The target was CDP-paratose 2-epimerase from Chloroflexota.

Target sequence: MNSQTLVNSPLEKSFNFFANAGNLDRITPPWLRFKIITKTPIMMSRGTEIQYRLKIHRVPVSWTSEIALWEPPVRFVDRQLAGPFKYWNHLHQLSEDGAGRTLITDQVEYRVPFGKFAHSIFVGNDLLKIFEFRNQEVEKILS

Starting nanobody, numbered sequentially rather than by an antibody scheme: DVQLQASGGGSVQAGGSLRLSCVASQNLSIFNILGWYRQVPGSQRERVALIDDRETTYAGSVEGRFTISRDNAKNSIYLQMNNLKPEDSAVYYCRAGGRGSYWGQGTQVTVSS

Folding the sequences together gives this model.
């Protein structure tokens, strides 16, 4: 899954927004009931682990992520260490557009667990809605 | 309920080798991620090696010297540690991630110069 948004904010300021893990709930849809469990503030670096709770279709879900790559101010990767996916890898890429704005690219590679109700189309539609909300909020905040 | 039992630690001279083992109480296929971490007193645990569906990741300090592997028939995860250095001395913990995150109880590795 790929998603992009262009924000009216310089590269370093835009990256620093994502570098503050406390900002994650501002860009996560309210219907997910997102809550960071790891005590904030969180020092972001390679190897940092962050625990969350969510509700996906009214089912409580625990999630543990690791920052697998940390290359400020241009990219970082978070991956699932425990959670609802068989595999989850999220690349965040930031680049300047030559006009003082920042292009934010999200690339998510995921695999759903085997099961009767685990269909990629339902997960894909949920992810589209989540990233639409995220992009709208990020554009507002980084303006 | 998931239990992980780590073993294979011990004392060895620099340049030596050790093989760590970790036996899971359940089939390894239920886990999304398997790995080894280490901790020295007063420091946070650090990732040594991690394996998932797509790739194997090593800490830079151990790359080329350590190899993670698994044997699904024995529900076991291994860490082959070659060319050991004194800075490799630590308690080594195996980890498995699935619906939850699970840790072994640790095995001590001591490398003397």
């Amino acid at each position: 899954m790929n998603s992009q948004t262009l924000v009216n904010s310089p590269l370093e300021k835009s990256f620093n927004f994502f570098a503050n893990a406390g900002n994650l709930d501002r860009i996560t849809p309210p219907w997910l009931r997102f809550k960071i469990i790891t005590k904030t503030p969180i020092m972001m670096s390679r190897g940092t682990e962050i625990q969350y709770r969510l509700k996906i279709h009214r089912v409580p879900v625990s999630w543990t992520s690791e920052i697998a790559l940390w290359e400020p101010p241009v990219r970082f990767v978070d991956r699932q260490l425990a959670g609802p996916f068989k595999y989850w890898n999220h690349l965040h890429q930031l680049s300047e557009d030559g006009a003082g704005r920042t292009l934010i690219t999200d690339q998510v590679e995921y695999r759903v667990p085997f099961g009767k109700f685990a269909h990629s189309i339902f997960v894909g539609n949920d992810l589209l809605k989540i990233f639409e909300f995220r992009n709208q909020e990020v554009e507002k905040i980084l303006s | 309920d998931v239990q992980l039992q780590a073993s294979g630690g011990g004392s060895v001279q620099a340049g030596g080798s050790l093989r760590l083992s970790c036996v899971a109480s359940q089939n390894l296929s239920i886990f999304n991620i398997l790995g080894w971490y280490r901790q020295v007193p007063g420091s946070q645990r650090e990732r040594v090696a991690l394996i998932d569906d797509r790739e194997t990741t090593y800490a830079g300090s151990v790359e080329g010297r350590f190899t993670i592997s698994r044997d699904n028939a024995k529900n076991s995860i291994y860490l082959q540690m070659n060319n050991l250095k004194p800075e490799d001395s630590a308690v080594y913990y195996c980890r498995a991630g699935g619906r939850g995150s699970y840790w072994g109880q640790g095995t001590q590795v001591t490398v003397s110069s």

All structures and binding effects described here were predicted by computation, and none was measured.

## Step 1: S101I

With the CDR3 swap S101I, the binder scored about level with the starting design. Ser101 had only grazed the target's Ala82, whereas isoleucine rested against both Leu81 and Ala82. The added nonpolar contact brought no clear predicted gain, and serine stayed.

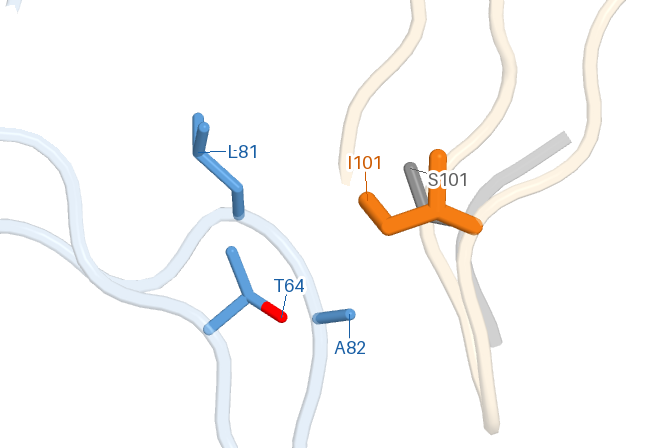
S101I beside target Thr64, Leu81 and Ala82, with the old side chain in gray, the new one in orange and target residues in blue. In every panel, a dashed line is a polar contact in that particular model; the description keeps to bonds found in a majority of the models.

## Step 2: G97V and G98S

Made together in CDR3, G97V and G98S scored below the starting design. Gly97 had lightly touched target Leu81, and Gly98 had formed a backbone-to-backbone hydrogen bond with target Gly83. The variant could not be placed reliably on the target. Glycine may let this loop approach closely, but neither swap was tested alone.

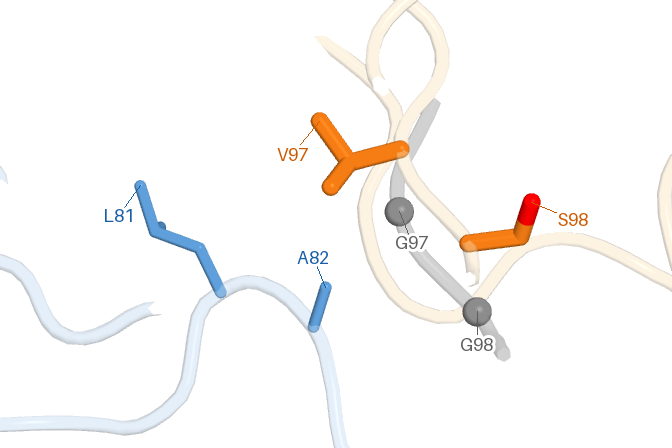
G97V and G98S near target Leu81 and Ala82.

## Step 3: N32R and T57I

Pairing N32R in CDR1 with T57I in CDR2 put the binder below the starting design. Asn32 had hydrogen-bonded to the backbone of target Phe85 and leaned on Lys86, while Thr57 had hydrogen-bonded to target Arg79. No dependable binding arrangement emerged. Either swap could have hurt, since isoleucine lacks threonine's hydroxyl and arginine would bring positive charge near the target's lysine.

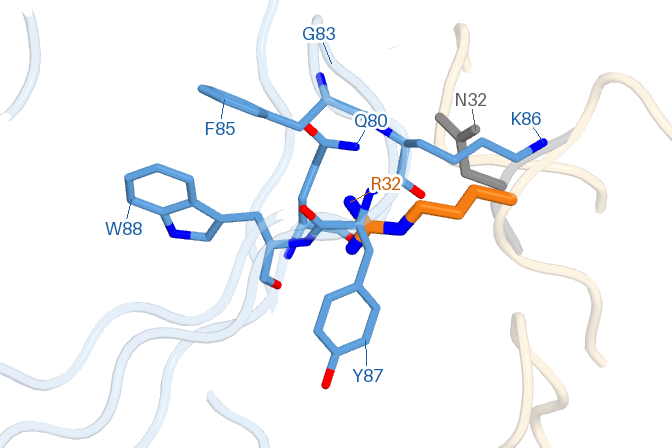
N32R laid onto the earlier design's pose, near target Gln80, Phe85, Lys86 and Tyr87.

## Step 4: D52M

D52M, in CDR2, scored below the starting design. Asp52 had lain against target Tyr87, and methionine's position was too uncertain to interpret. Methionine often suits an aromatic neighbour, so the old contact alone did not explain the loss.

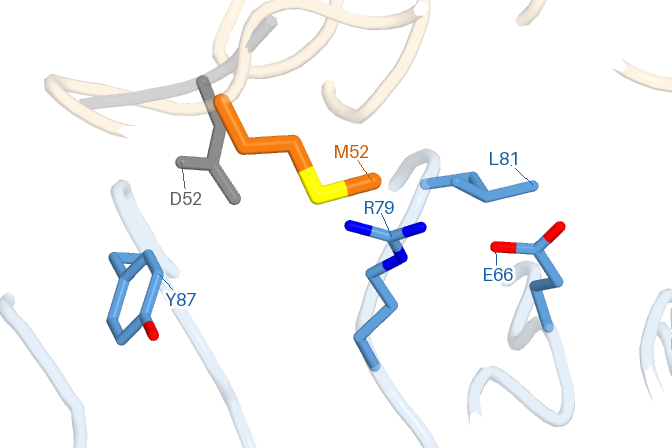
D52M overlaid on the earlier design's pose, with target Glu66, Arg79, Leu81 and Tyr87.

## Step 5: N32Q

The conservative CDR1 swap N32Q scored below the starting design. Glutamine kept the amide group but added a carbon, and the model no longer settled on a clear complex. Asparagine's shorter reach probably suited its hydrogen bond to the backbone of target Phe85 and its fit against Lys86.

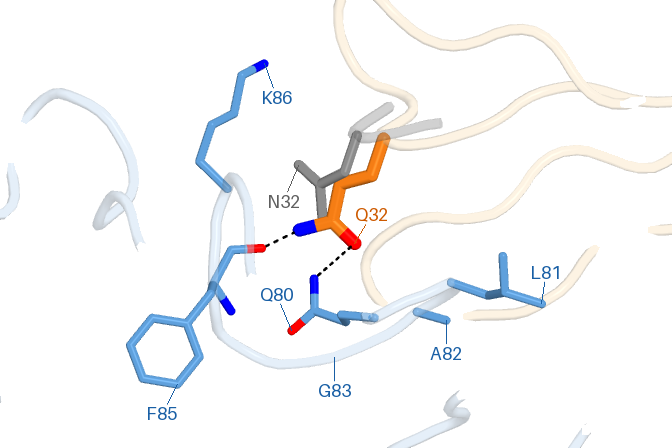
N32Q among target Gln80, Gly83, Phe85 and Lys86.

## Step 6: D53T and E55D

A variant carrying D53T and E55D in CDR2 scored below the starting design. Asp53 had formed a salt bridge with target Arg111 and rested on Lys86, and Glu55 had paired with target Arg79. The new contacts could not be established. Removing one acid and shortening the other plausibly weakened the match to this basic patch, although their effects were not separated.

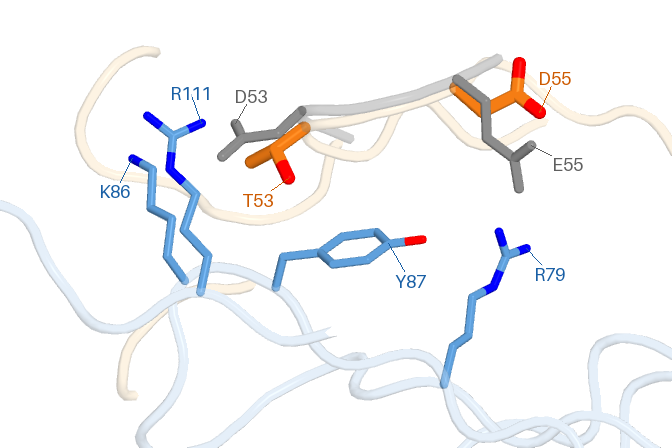
D53T and E55D with target Arg79, Lys86, Tyr87 and Arg111.

## Step 7: L50I and S101Y

Combining L50I in CDR2 with S101Y in CDR3 gave a score below the starting design's. Leu50 had made only glancing contact with target Glu66, Arg79 and Leu81, as had Ser101 with target Ala82. The variant's placement was unreliable, and such faint original contacts offered no clear explanation.

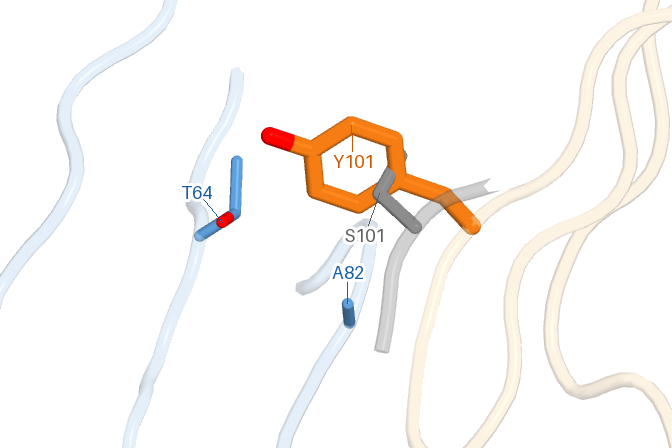
S101Y near target Thr64 and Ala82.

## Step 8: F31L and I33V

The CDR1 swaps F31L and I33V together scored above the starting design. Phe31 had scarcely reached target Lys86, whereas Leu31 hydrogen-bonded to it through its backbone. Val33 kept the nonpolar contact that isoleucine had made with target Leu81. Elsewhere, binder Tyr37 gained a hydrogen bond to target Glu49, and framework Arg47 settled against target Glu66.

The smaller side chains may have let the loop seat more comfortably, though neither could be credited alone. Both were carried forward in the best design so far.

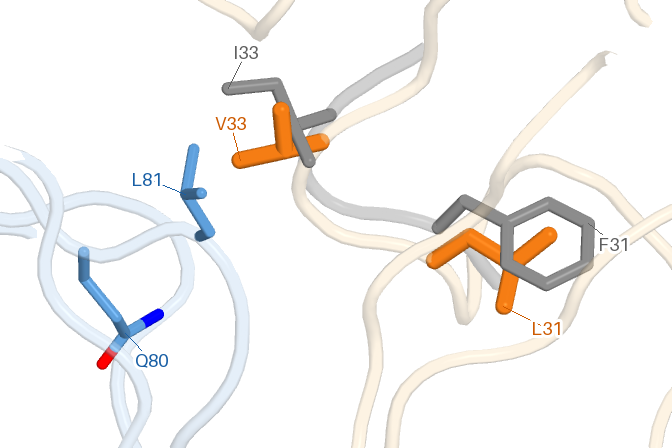
F31L and I33V with target Gln80 and Leu81.

## Step 9: L50H

Adding L50H in CDR2 lifted the score far above that of the best design so far. Where leucine had only skimmed target Glu66, Arg79 and Leu81, histidine lay against Arg79. A flat, polar ring can sit well beside arginine, and it probably suited this charged neighbourhood better than an aliphatic side chain.

Binder Asn32 also gained a hydrogen bond to target Lys86, and binder Arg54 came into close contact with target Asn89 and Glu109. The hydrogen bonds from binder Leu31 and Tyr37 disappeared, suggesting that they were dispensable. His50 joined Leu31 and Val33 in the best design so far.

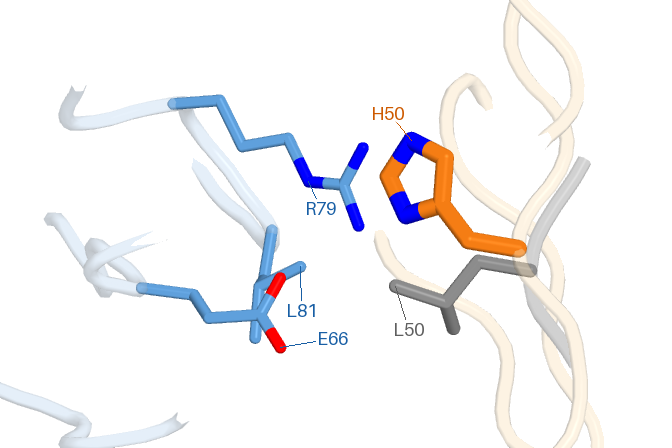
L50H beside target Glu66, Arg79 and Leu81.

## Step 10: G97F

G97F in CDR3 scored far below the best design so far. Phenylalanine pressed against target Leu81 and Ala82, which glycine had merely brushed, but the binder shifted on the target. Its Asn32 lost the hydrogen bond to target Lys86. Its Arg47 lost the close fit against target Glu66, while also moving clear of the like-charged Arg79. The ring apparently gained its local contact at the expense of the wider fit.

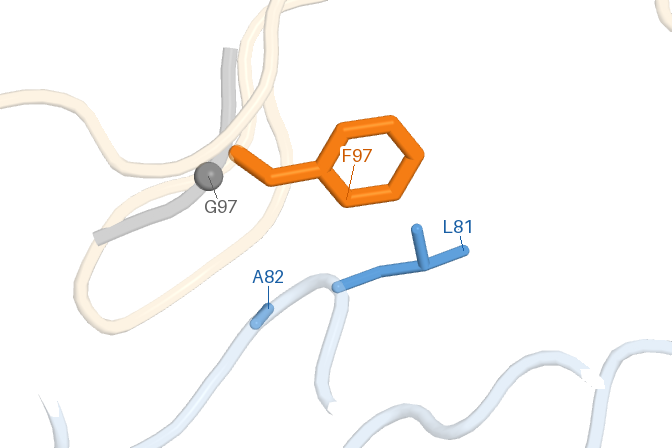
G97F with target Leu81 and Ala82.

## Step 11: D53I

With D53I in CDR2, the score fell far below that of the best design so far. In that design, Asp53 formed a salt bridge with target Lys86 and rested against Tyr87. The isoleucine variant yielded no trustworthy complex. Together with step 6, where threonine was tried here, this suggested that the site favored a negative charge.

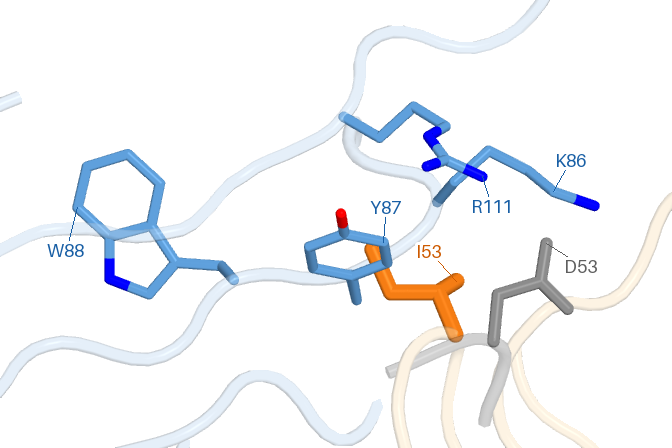
D53I laid onto the earlier design's pose, near target Lys86, Tyr87, Trp88 and Arg111.

## Step 12: G97F and R99W

The CDR3 pair G97F and R99W scored far below the best design so far. Phe97 again covered target Leu81 and Ala82. Trp99 lay against target Pro84, replacing arginine's faint contact with Ser62 and Gly83. The binder's Leu31 and Tyr37 regained their hydrogen bonds, and its His50 reached target Leu81.

However, binder Asn32 and Arg47 lost the same contacts as with G97F alone. The additions did not appear to offset the cost of the phenylalanine.

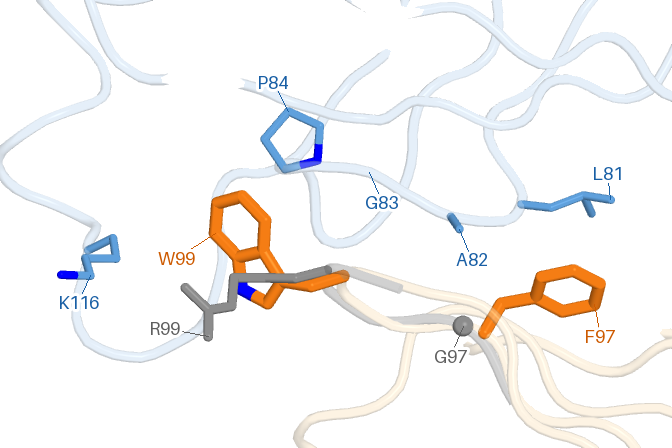
G97F and R99W near target Leu81, Ala82, Gly83 and Pro84.

## Step 13: L34M and G97F

When L34M in CDR1 accompanied G97F, the binder scored far below the best design so far. Leu34 had made no consistent contact with the target, and Gly97 only a light one with target Leu81 and Ala82. Neither replacement could be located with confidence. G97F had caused a large drop by itself, so the effect of methionine remained unknown.

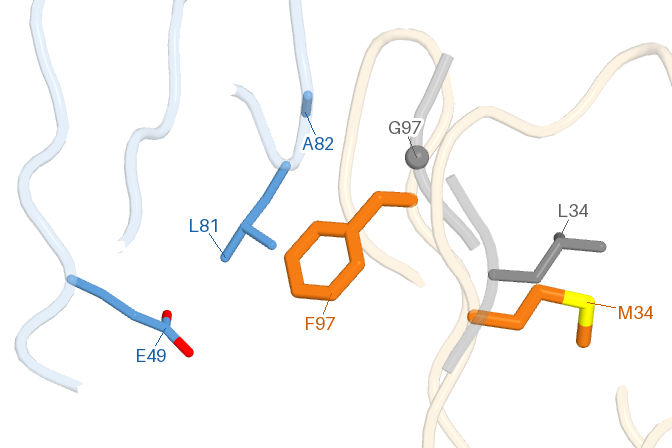
L34M and G97F with target Glu49, Leu81 and Ala82.

## Step 14: G97F and G100Y

G97F with G100Y, both in CDR3, scored below the best design so far. Phe97 met target Leu81 and Ala82 as before, and Tyr100 rested on target Ser62, whereas Gly100 had just reached Ala82. Binder His50 gained hydrogen bonds to target Glu66 and Arg79, and binder Tyr37 bonded to target Glu49.

The drop was smaller than with G97F alone, so tyrosine may have partly compensated. The losses at binder Asn32 and Arg47 nevertheless recurred, and neither swap was kept.

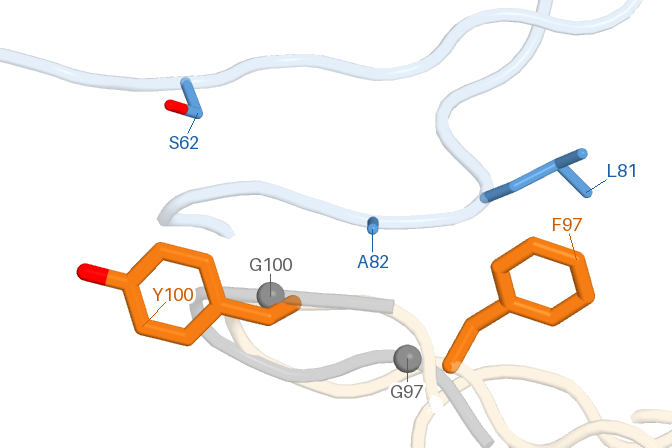
G97F and G100Y beside target Ser62, Leu81 and Ala82.

## Step 15: T57S and G97F

Joining T57S in CDR2 to G97F left the binder far below the best design so far. Thr57's hydrogen bond to target Arg79 dwindled to a slight touch with serine, while Phe97 sat against target Leu81 and Ala82. Binder Leu31, Tyr37 and His50 gained hydrogen bonds to target Lys86, Glu49 and Arg79, respectively, but binder Asn32 and Arg47 showed the same losses as in step 10. Either swap could have contributed.

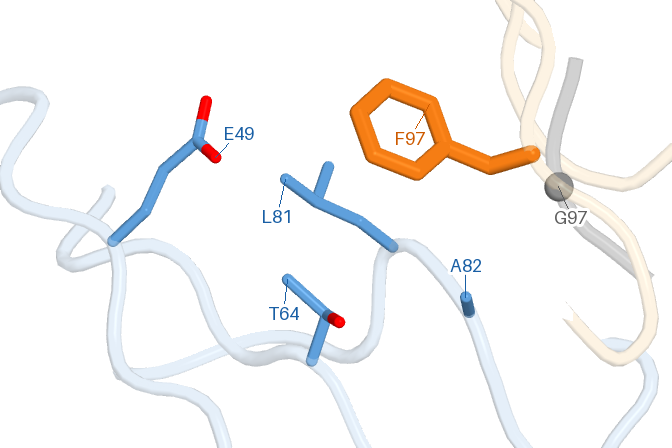
G97F among target Glu49, Thr64, Leu81 and Ala82.

## Step 16: T57S

On its own, T57S scored far below the best design so far. Serine retained a hydroxyl yet again failed to hold the hydrogen bond to target Arg79. Threonine's methyl group may have helped to orient that hydroxyl.

The changes also reached CDR1. Binder Asn32 gave up its hydrogen bond and close contact with target Lys86, bonding instead to Gln80 and the Gly83 backbone, while binder Leu31 regained its backbone bond to Lys86. Framework Arg47 no longer fitted closely against target Glu66.

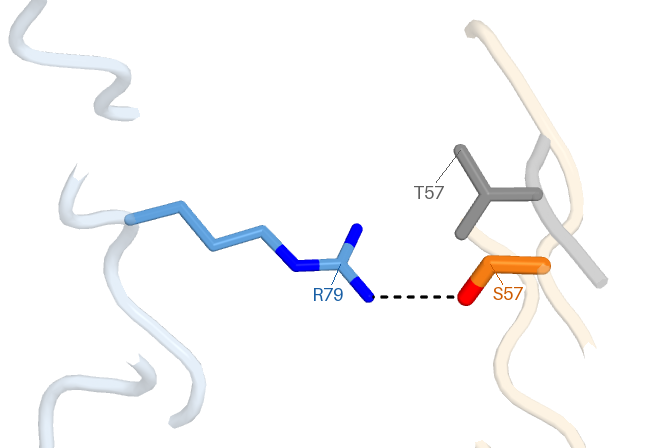
T57S beside target Arg79.

## Step 17: R95Y

The CDR3 swap R95Y scored far below the best design so far. Arg95 had formed a salt bridge with target Glu49, and no reliable arrangement was found with tyrosine. Loss of that charge pair was the likely cause, since a neutral ring could not reproduce it.

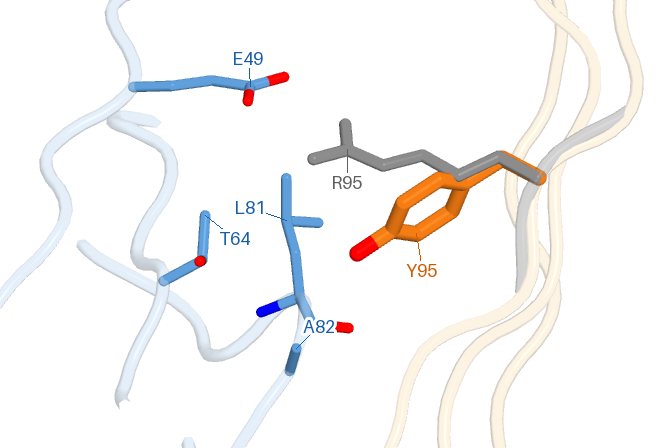
R95Y overlaid on the earlier design's pose, with target Glu49, Thr64, Leu81 and Ala82.

## The resulting design

The best design overall came from step 9 and carried F31L, I33V and L50H. It scored far above the starting nanobody, and its interface was predicted with moderate confidence.

Final sequence: DVQLQASGGGSVQAGGSLRLSCVASQNLSILNVLGWYRQVPGSQRERVAHIDDRETTYAGSVEGRFTISRDNAKNSIYLQMNNLKPEDSAVYYCRAGGRGSYWGQGTQVTVSS

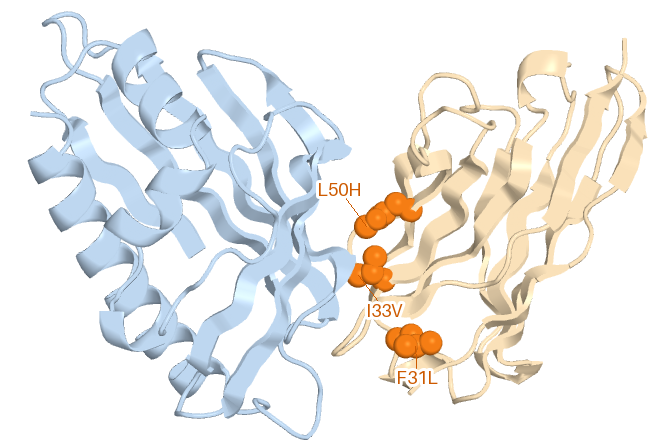
The whole final complex, with the target in pale blue, the binder in pale orange and the side chains changed by F31L, I33V and L50H as orange spheres.

## What this target wants from a binder

The predictions favored a largely polar binder face matched to the charges on the target's strands. Around target Arg79, that meant a histidine ring at binder position 50, a salt bridge from Glu55 and a hydrogen bond from Thr57, for which serine was no substitute. They also favored an acid at binder position 53 for target Lys86 and arginine at 95 for target Glu49. Binder Arg54 and Arg47 paired with target Glu109 and Glu66, respectively, although neither was varied.

In CDR1, the models preferred Asn32 for reaching target Lys86 and the Phe85 backbone. Leu31 and Val33 were favored as a pair, with the valine against target Leu81. In CDR3, they favored keeping Gly97 and Gly98, the latter bonded through its backbone to target Gly83.

The predictions argued against removing the binder's charges at 53 and 95, lengthening Asn32, trimming Thr57, replacing Asp52 with methionine or adding bulk at 97. Extra hydrophobic contact from CDR3 to target Leu81 and Ala82 never clearly improved predicted binding, and with phenylalanine it came with losses elsewhere in the interface.